# Mutations at the interface of a minibinder for an ATP-binding protein

The target was an ATP-binding protein, or possibly one domain of it: MDIRIGITQSPRELSFESSQSPDEVEKTVSDALATGSGHLSLKDSKGNLYLVPVSGLAYVEIGKEENRRIGFVG

The starting design was a minibinder of 91 residues: GLPARLRLSARNVRRFHRHLARRLPRVAGRLRRILRRIARRARRSRGEVFIERHAPNFVIEVDNAYDRELDAAARELVRVMKANRFDFPPQ

Nothing here was measured in the laboratory; all structures and binding effects are computational predictions.

## 1. V59M

We begin on the binder's third strand, where Val59 rested against the target's Leu14 and Val52. Changing it to methionine was computed to be unfavorable, and the starting design remained the baseline. The variant could not be placed on the target with confidence. Perhaps a short, branched side chain suited this strand better than a long, flexible one.

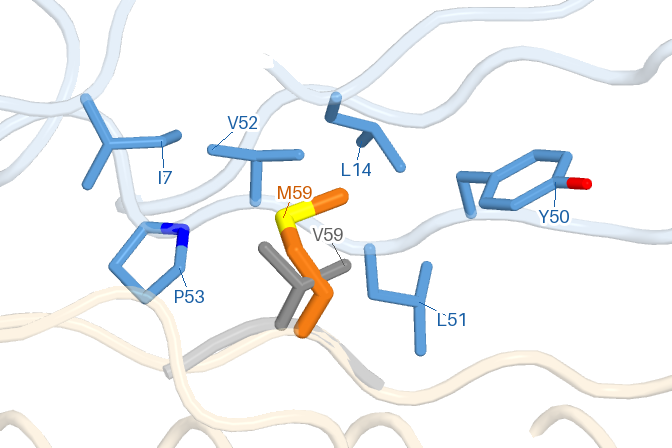
V59M laid onto the earlier design's pose, with the old side chain in gray, the new one in orange and target residues, including Leu14 and Val52, in blue. Only one of the repeated predictions is pictured each time, with dashes for its possible hydrogen bonds; some don't hold up in repeat predictions, and the text doesn't count them.

## 2. R53H

Over on the second strand, the binder's Arg53 used its backbone to hydrogen-bond with target Arg12. With histidine there, the design was less likely to bind, by the model, and no reliable bound arrangement emerged. Histidine offers the same backbone, so that contact does not explain the result.

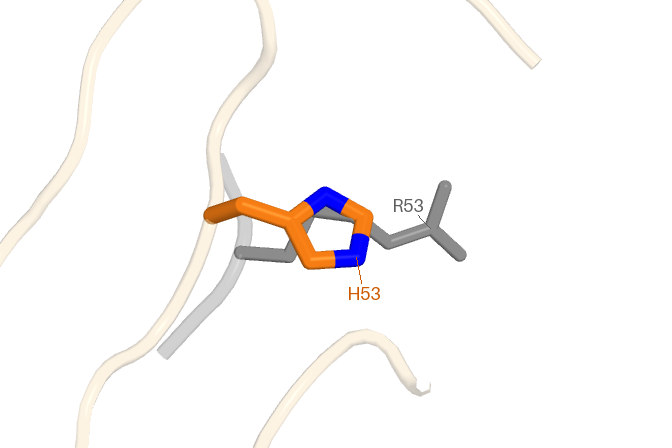
R53H on the binder, with no target residue near enough to be drawn.

## 3. A55G+V78L

Now take two mutations together. The binder's Ala55, in a loop, grazed target Gln9 and Ser10, while its Val78, on the third helix, leaned on target His39 and Leu51. The modelled interface improved greatly, and this variant became the baseline.

Both new residues kept the same partners, and binder Glu52 gained a salt bridge with target Arg12. Leucine may have filled the space beside the helix more fully, and glycine may have eased the turn, but we cannot divide the credit.

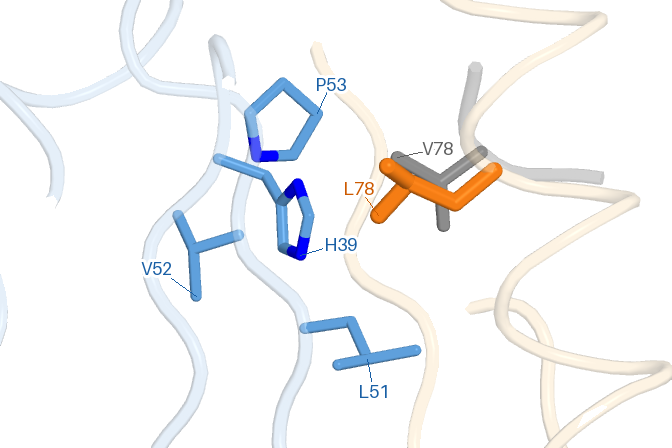
V78L beside target His39, Leu51, Val52 and Pro53.

## 4. A65M

In the loop after the third strand, binder Ala65 lay just within reach of target Lys43, Gly47 and Leu49. When it became methionine, the modelled interface deteriorated, so alanine stayed. The longer side chain made only the same faint contacts, which leave the decline unexplained.

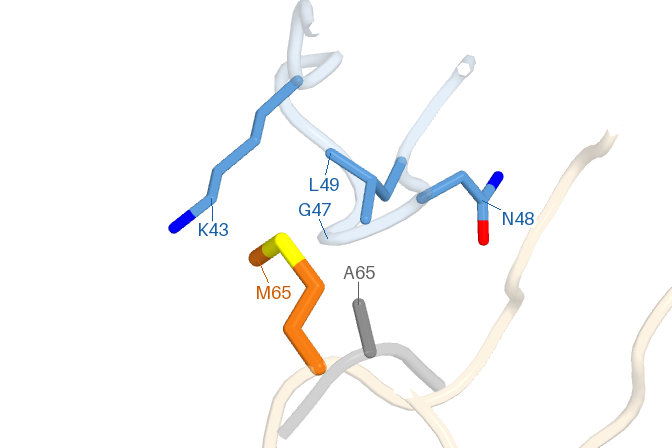
A65M near target Lys43, Gly47, Asn48 and Leu49.

## 5. P56A+D63V+L78P

These mutations spanned a loop, a strand and a helix of the binder. Its Pro56 had touched target Gln9, its Asp63 target Asn48, and its Leu78 target His39 and Leu51. The combination was computed to be strongly unfavorable and was dropped.

The binder shifted. Its Val63 still met target Asn48, but Ala56 had no lasting partner and Pro78 lost target Leu51. Contacts with target Thr8, Arg12 and Pro53 also disappeared. Proline tends to break helices, which makes it a plausible culprit, though it was not tested alone.

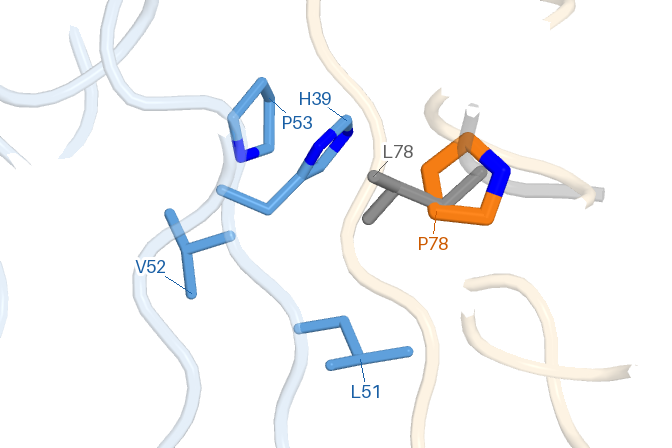
L78P with target His39, Leu51, Val52 and Pro53.

## 6. A4Q+E61N

Near the binder's amino terminus, Ala4 brushed target Arg12, and on its third strand Glu61 lay against target Tyr50. Mutating both left the modelled interface about as good as before, and the baseline stood.

Binder Gln4 stayed peripheral, while Asn61 kept the tyrosine contact and hydrogen-bonded to the backbone of target Leu49. Binder Tyr66 reached target Gly47, but binder Asp63 left target Asn48. Gains and losses may have cancelled.

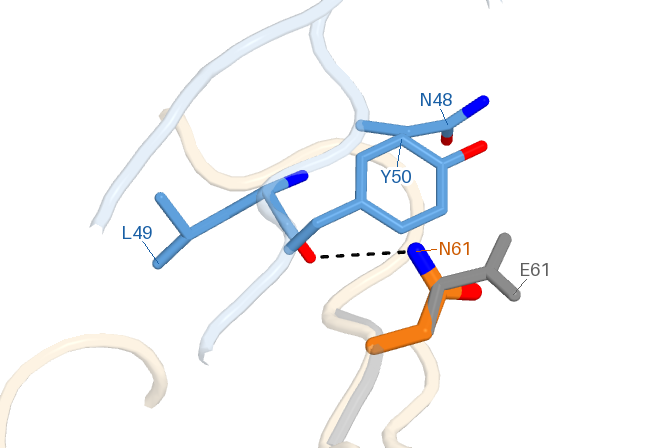
E61N alongside target Asn48, Leu49 and Tyr50.

## 7. L78M

Back on the third helix, methionine replaced the binder's Leu78, which had been touching target His39 and Leu51. The change was computed to be roughly neutral and was not kept. Met78 held both partners and added target Val52 and Pro53, and binder Lys82 also reached that proline. Notice that touching more residues did not, by itself, improve the prediction.

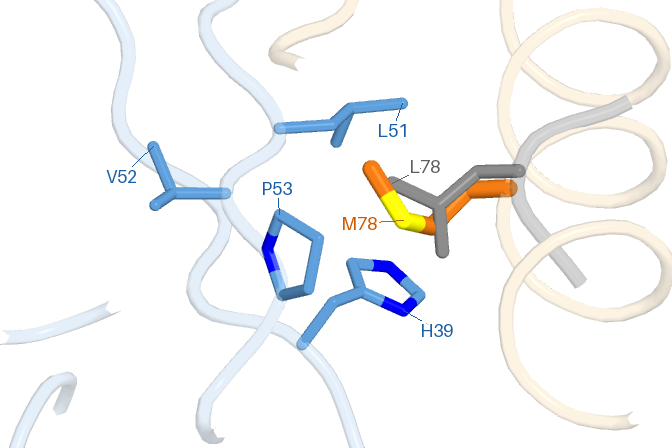
L78M facing target His39, Leu51, Val52 and Pro53.

## 8. G55D+V62L+A74L

Here the binder's Val62, on the third strand, had both a backbone hydrogen bond and a packing contact with target Leu49. Its loop residue Gly55 only skimmed target Gln9 and Ser10, as its helical Ala74 did target Leu51. By the model, the triple variant was far less likely to bind.

It had no dependable placement, so we have no new contacts to inspect. All three residues grew, and crowding is one possible reason. The baseline was unchanged.

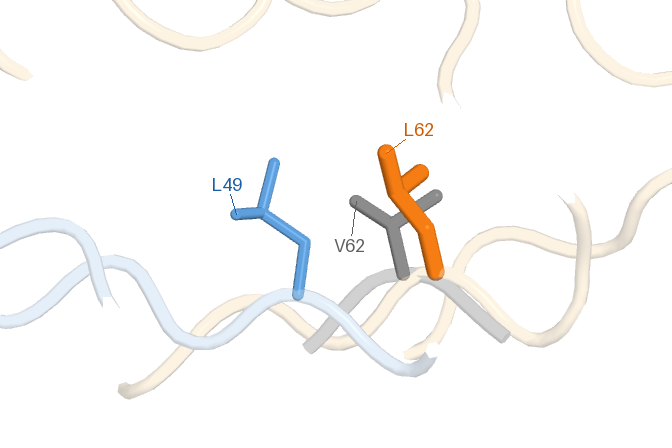
V62L next to target Leu49.

## 9. N57H+E61D+L78D

On the third strand, binder Asn57 sat against target Ile7 and hydrogen-bonded to both the backbone and side chain of target Thr8. Binder Glu61 contacted target Tyr50, and binder Leu78 met target His39 and Leu51. With all three replaced, the modelled interface deteriorated sharply.

The binding geometry became uncertain, and the variant was set aside. Burying aspartate against a leucine is usually costly, and histidine may not have reproduced asparagine's hydrogen bonds. Either could have contributed.

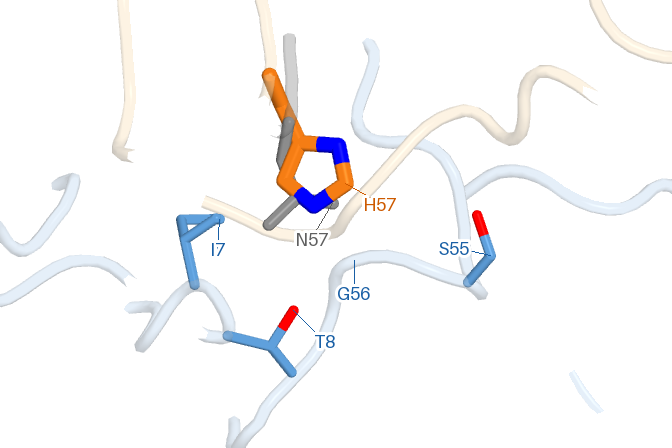
N57H overlaid on the earlier design's pose, with target Ile7, Thr8, Ser55 and Gly56.

## 10. K82V

Farther along the third helix, binder Lys82 hydrogen-bonded to the backbone of target Ser37 and rested on target Gly38. Valine in its place was computed to be favorable, giving us a new baseline.

Val82 settled against target Pro53, although binder Glu52 lost its salt bridge to target Arg12. A compact nonpolar group on the proline ring may have been worth more than a hydrogen bond from a flexible lysine.

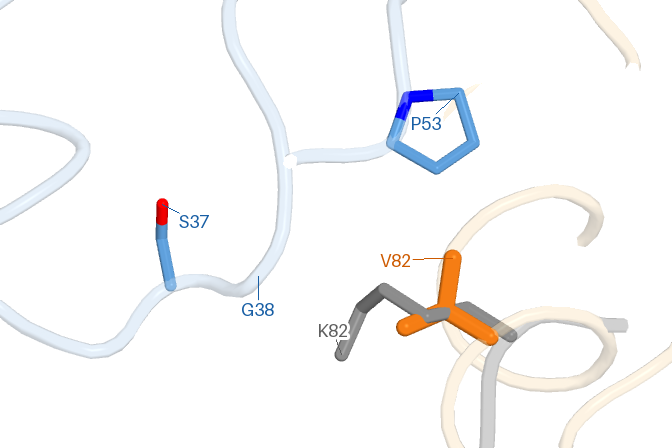
K82V among target Ser37, Gly38 and Pro53.

## 11. E61L

What about a hydrophobic residue where binder Glu61 met target Tyr50? With leucine, the design was about as likely to bind, by the model, so glutamate stayed. Leu61 retained the tyrosine contact, while binder Asp63 lost touch with target Asn48. Since asparagine had also been tolerated, the negative charge seemed dispensable.

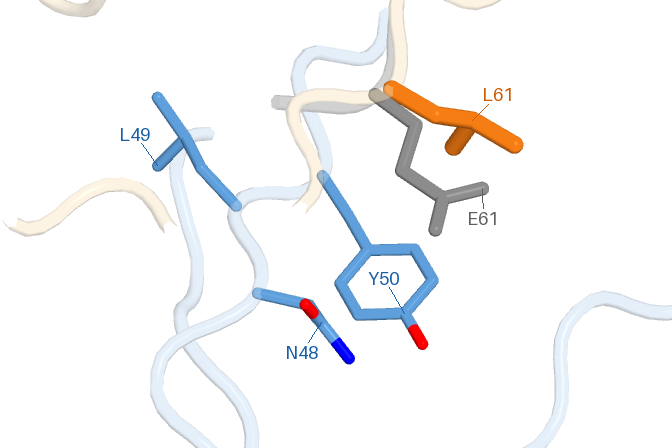
E61L with target Asn48, Leu49 and Tyr50.

## 12. H54N+V82L

The binder's His54, on the second strand, lay against target Ile7 and Arg12, and its Val82 against target Pro53. This pair of mutations was computed to be highly unfavorable and went no further.

Binder Asn54 kept target Ile7 but traded the arginine for a hydrogen bond to target Ser10, while binder Leu82 spread across target Gly38, His39 and Pro53. Binder Ala65 gained target Leu49, but the binder's Asn57, Asp63 and Leu78 lost their packing with target Ile7, Asn48 and Pro53, respectively. The disturbance apparently spread along the interface, and this variant alone could not tell us its source.

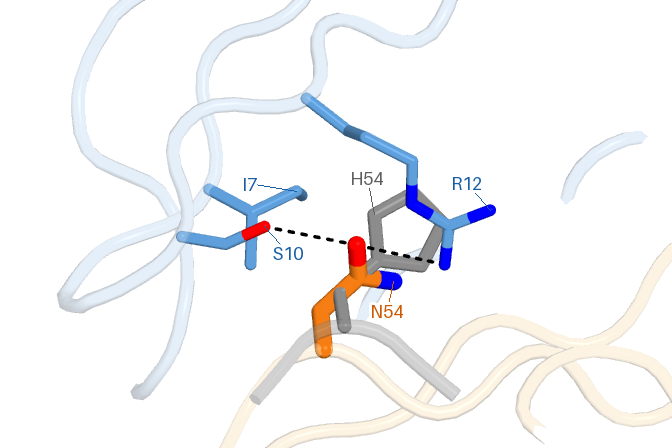
H54N near target Ile7, Ser10 and Arg12.

## 13. A65L

In this baseline, the binder's loop residue Ala65 shared a backbone-to-backbone hydrogen bond with target Gly47. Leucine made little difference to the modelled interface and was not adopted.

Leu65 gave up that bond and leaned on target Leu49. Elsewhere, target Arg12 regained its salt bridge with binder Glu52, and its backbone bonded to binder His54. These exchanges seem to have balanced out.

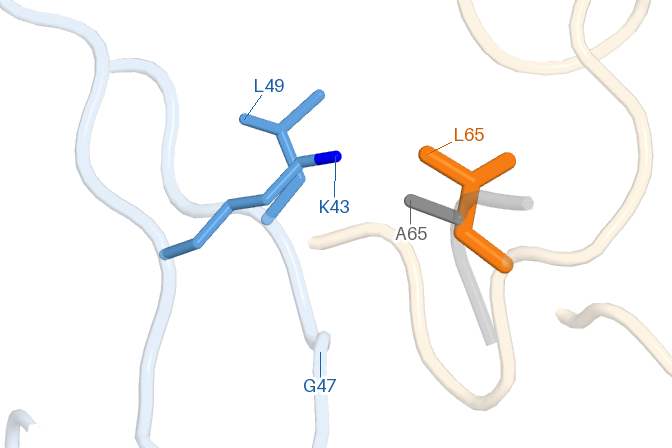
A65L beside target Lys43, Gly47 and Leu49.

## 14. A74G+V82L

Both mutations fell on the binder's third helix, where Ala74 scarcely reached target Leu51 and Val82 contacted target Pro53. The computed effect was close to neutral, and the baseline held.

Gly74 and Leu82 kept those same contacts, and the salt bridge from binder Glu52 to target Arg12 formed. Recall that V82L had also accompanied H54N. Its tolerance here points toward H54N as the problem in that pair, without proving it.

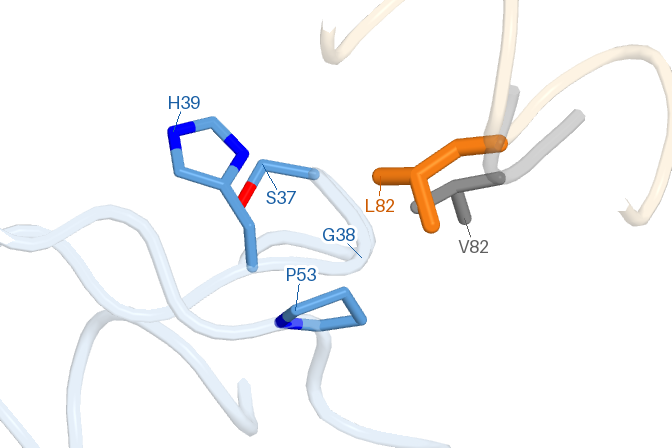
V82L with target Ser37, Gly38, His39 and Pro53.

## 15. L78F

By now binder Leu78 touched target His39, Leu51 and Pro53. Exchanging it for phenylalanine left binding about equally likely, by the model, and leucine was retained. The ring kept those partners and added target Val52. Taken with the methionine result, this suggests a patch that accepted large nonpolar side chains of several shapes.

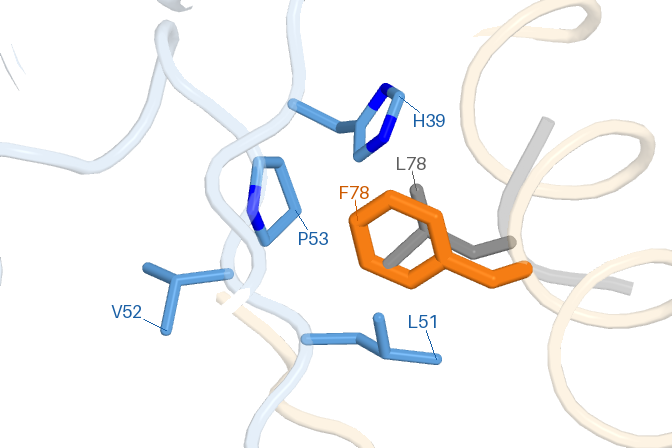
L78F against target His39, Leu51, Val52 and Pro53.

## 16. D71E+A74W+L78H

Follow one face of the binder's third helix: Asp71 lightly touched target Leu49, Ala74 grazed target Leu51, and Leu78 covered target His39, Leu51 and Pro53. Changing all three made the design much less likely to bind, by the model, and none was kept.

No trustworthy complex was predicted. Bulky tryptophan could have pushed the helix away, or polar histidine could have suited the patch poorly, but the effects were not separated.

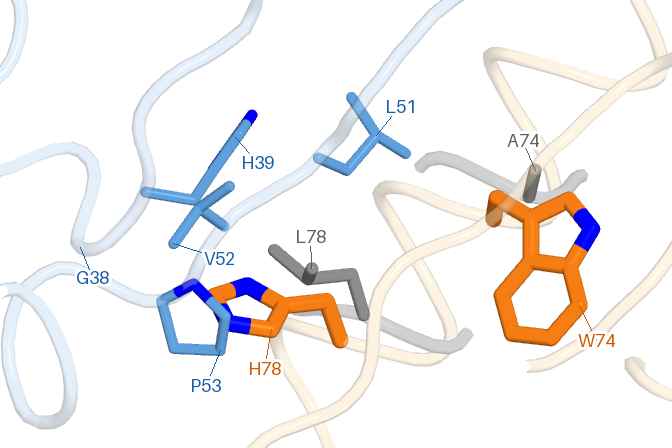
L78H and A74W laid onto the earlier design's pose, with target Gly38, His39, Leu51, Val52 and Pro53.

## 17. A65K

We return to binder Ala65 and its backbone bond with target Gly47, this time substituting lysine. The modelled interface neither improved nor deteriorated appreciably, so alanine remained.

Lys65 lost the bond and merely brushed target Lys46, while binder Asp71 came to rest on target Leu49. As with methionine and leucine, extra length in this loop appeared to offer no advantage.

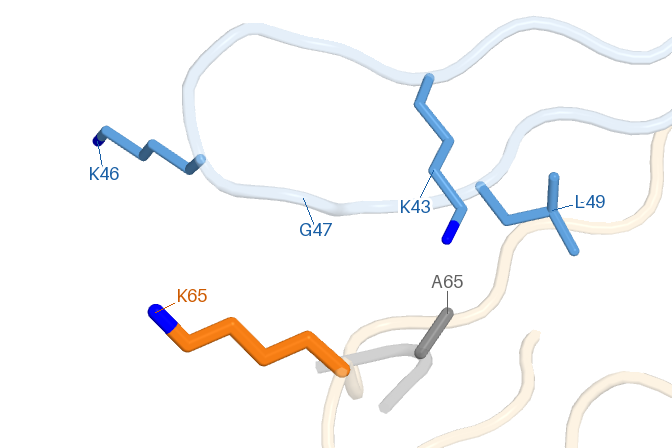
A65K near target Lys43, Lys46, Gly47 and Leu49.

## 18. D63T+D71V+D87R

Three binder aspartates changed at once. Asp63, on the third strand, contacted target Asn48; Asp71, on the third helix, hardly touched target Leu49; and Asp87, in a loop, had no consistent partner. The combination was computed to be favorable and became the baseline.

Binder Thr63 kept target Asn48, Val71 packed against target Leu49, and Arg87 hydrogen-bonded to target Gln9. Binder Arg75 gained a hydrogen bond to target His39, while binder Val62 lost its packing with target Leu49. Threonine suits strands, valine suits a nonpolar neighbor, and arginine has a long reach, so any of them may have helped.

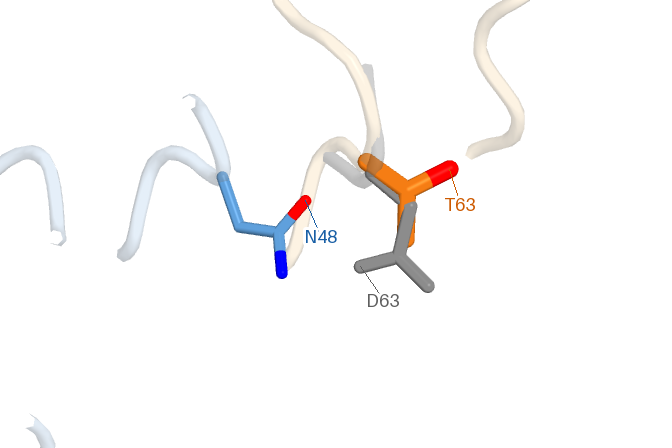
D63T beside target Asn48.

## The best design and what the target wants

That last baseline was the best overall. It carried A55G+D63T+D71V+V78L+K82V+D87R, had a confidently predicted interface, and was far more likely to bind than the starting design, by the model.

Its sequence was: GLPARLRLSARNVRRFHRHLARRLPRVAGRLRRILRRIARRARRSRGEVFIERHGPNFVIEVTNAYDRELVAAARELLRVMVANRFRFPPQ

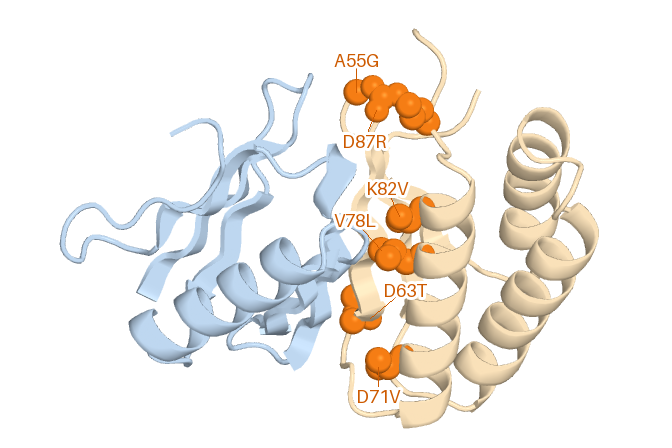
The whole final complex, with the target in pale blue, the binder in pale orange and side chains that differ from the start as orange spheres.

So what should you take away? The predictions favored a binder strand paired with the target's own, with backbone bonds from binder Ile60 and Val62 to target Leu51 and Leu49. Around that pairing, they favored keeping the binder's Arg53 and its compact Val59. Binder His54 against target Ile7 and binder Asn57 bonded to target Thr8 also looked worth preserving, although they were only changed in combinations.

On the binder's third helix, the predictions favored nonpolar side chains facing target Leu49, Leu51 and Pro53: leucine, methionine or phenylalanine at 78, valine over lysine at 82, and possibly valine at 71. Binder Arg75 supplied hydrogen bonds to target His39 and Ser41. The binder's Gly55, Thr63 and Arg87 belonged to favorable combinations, while its position 61 was permissive and enlarging its Ala65 brought no benefit.

Finally, the predictions argued against methionine at binder position 59 or 65 and histidine at 53. With less certainty, because other mutations came along, they also argued against bulky residues at 74 and against proline, aspartate or histidine at 78.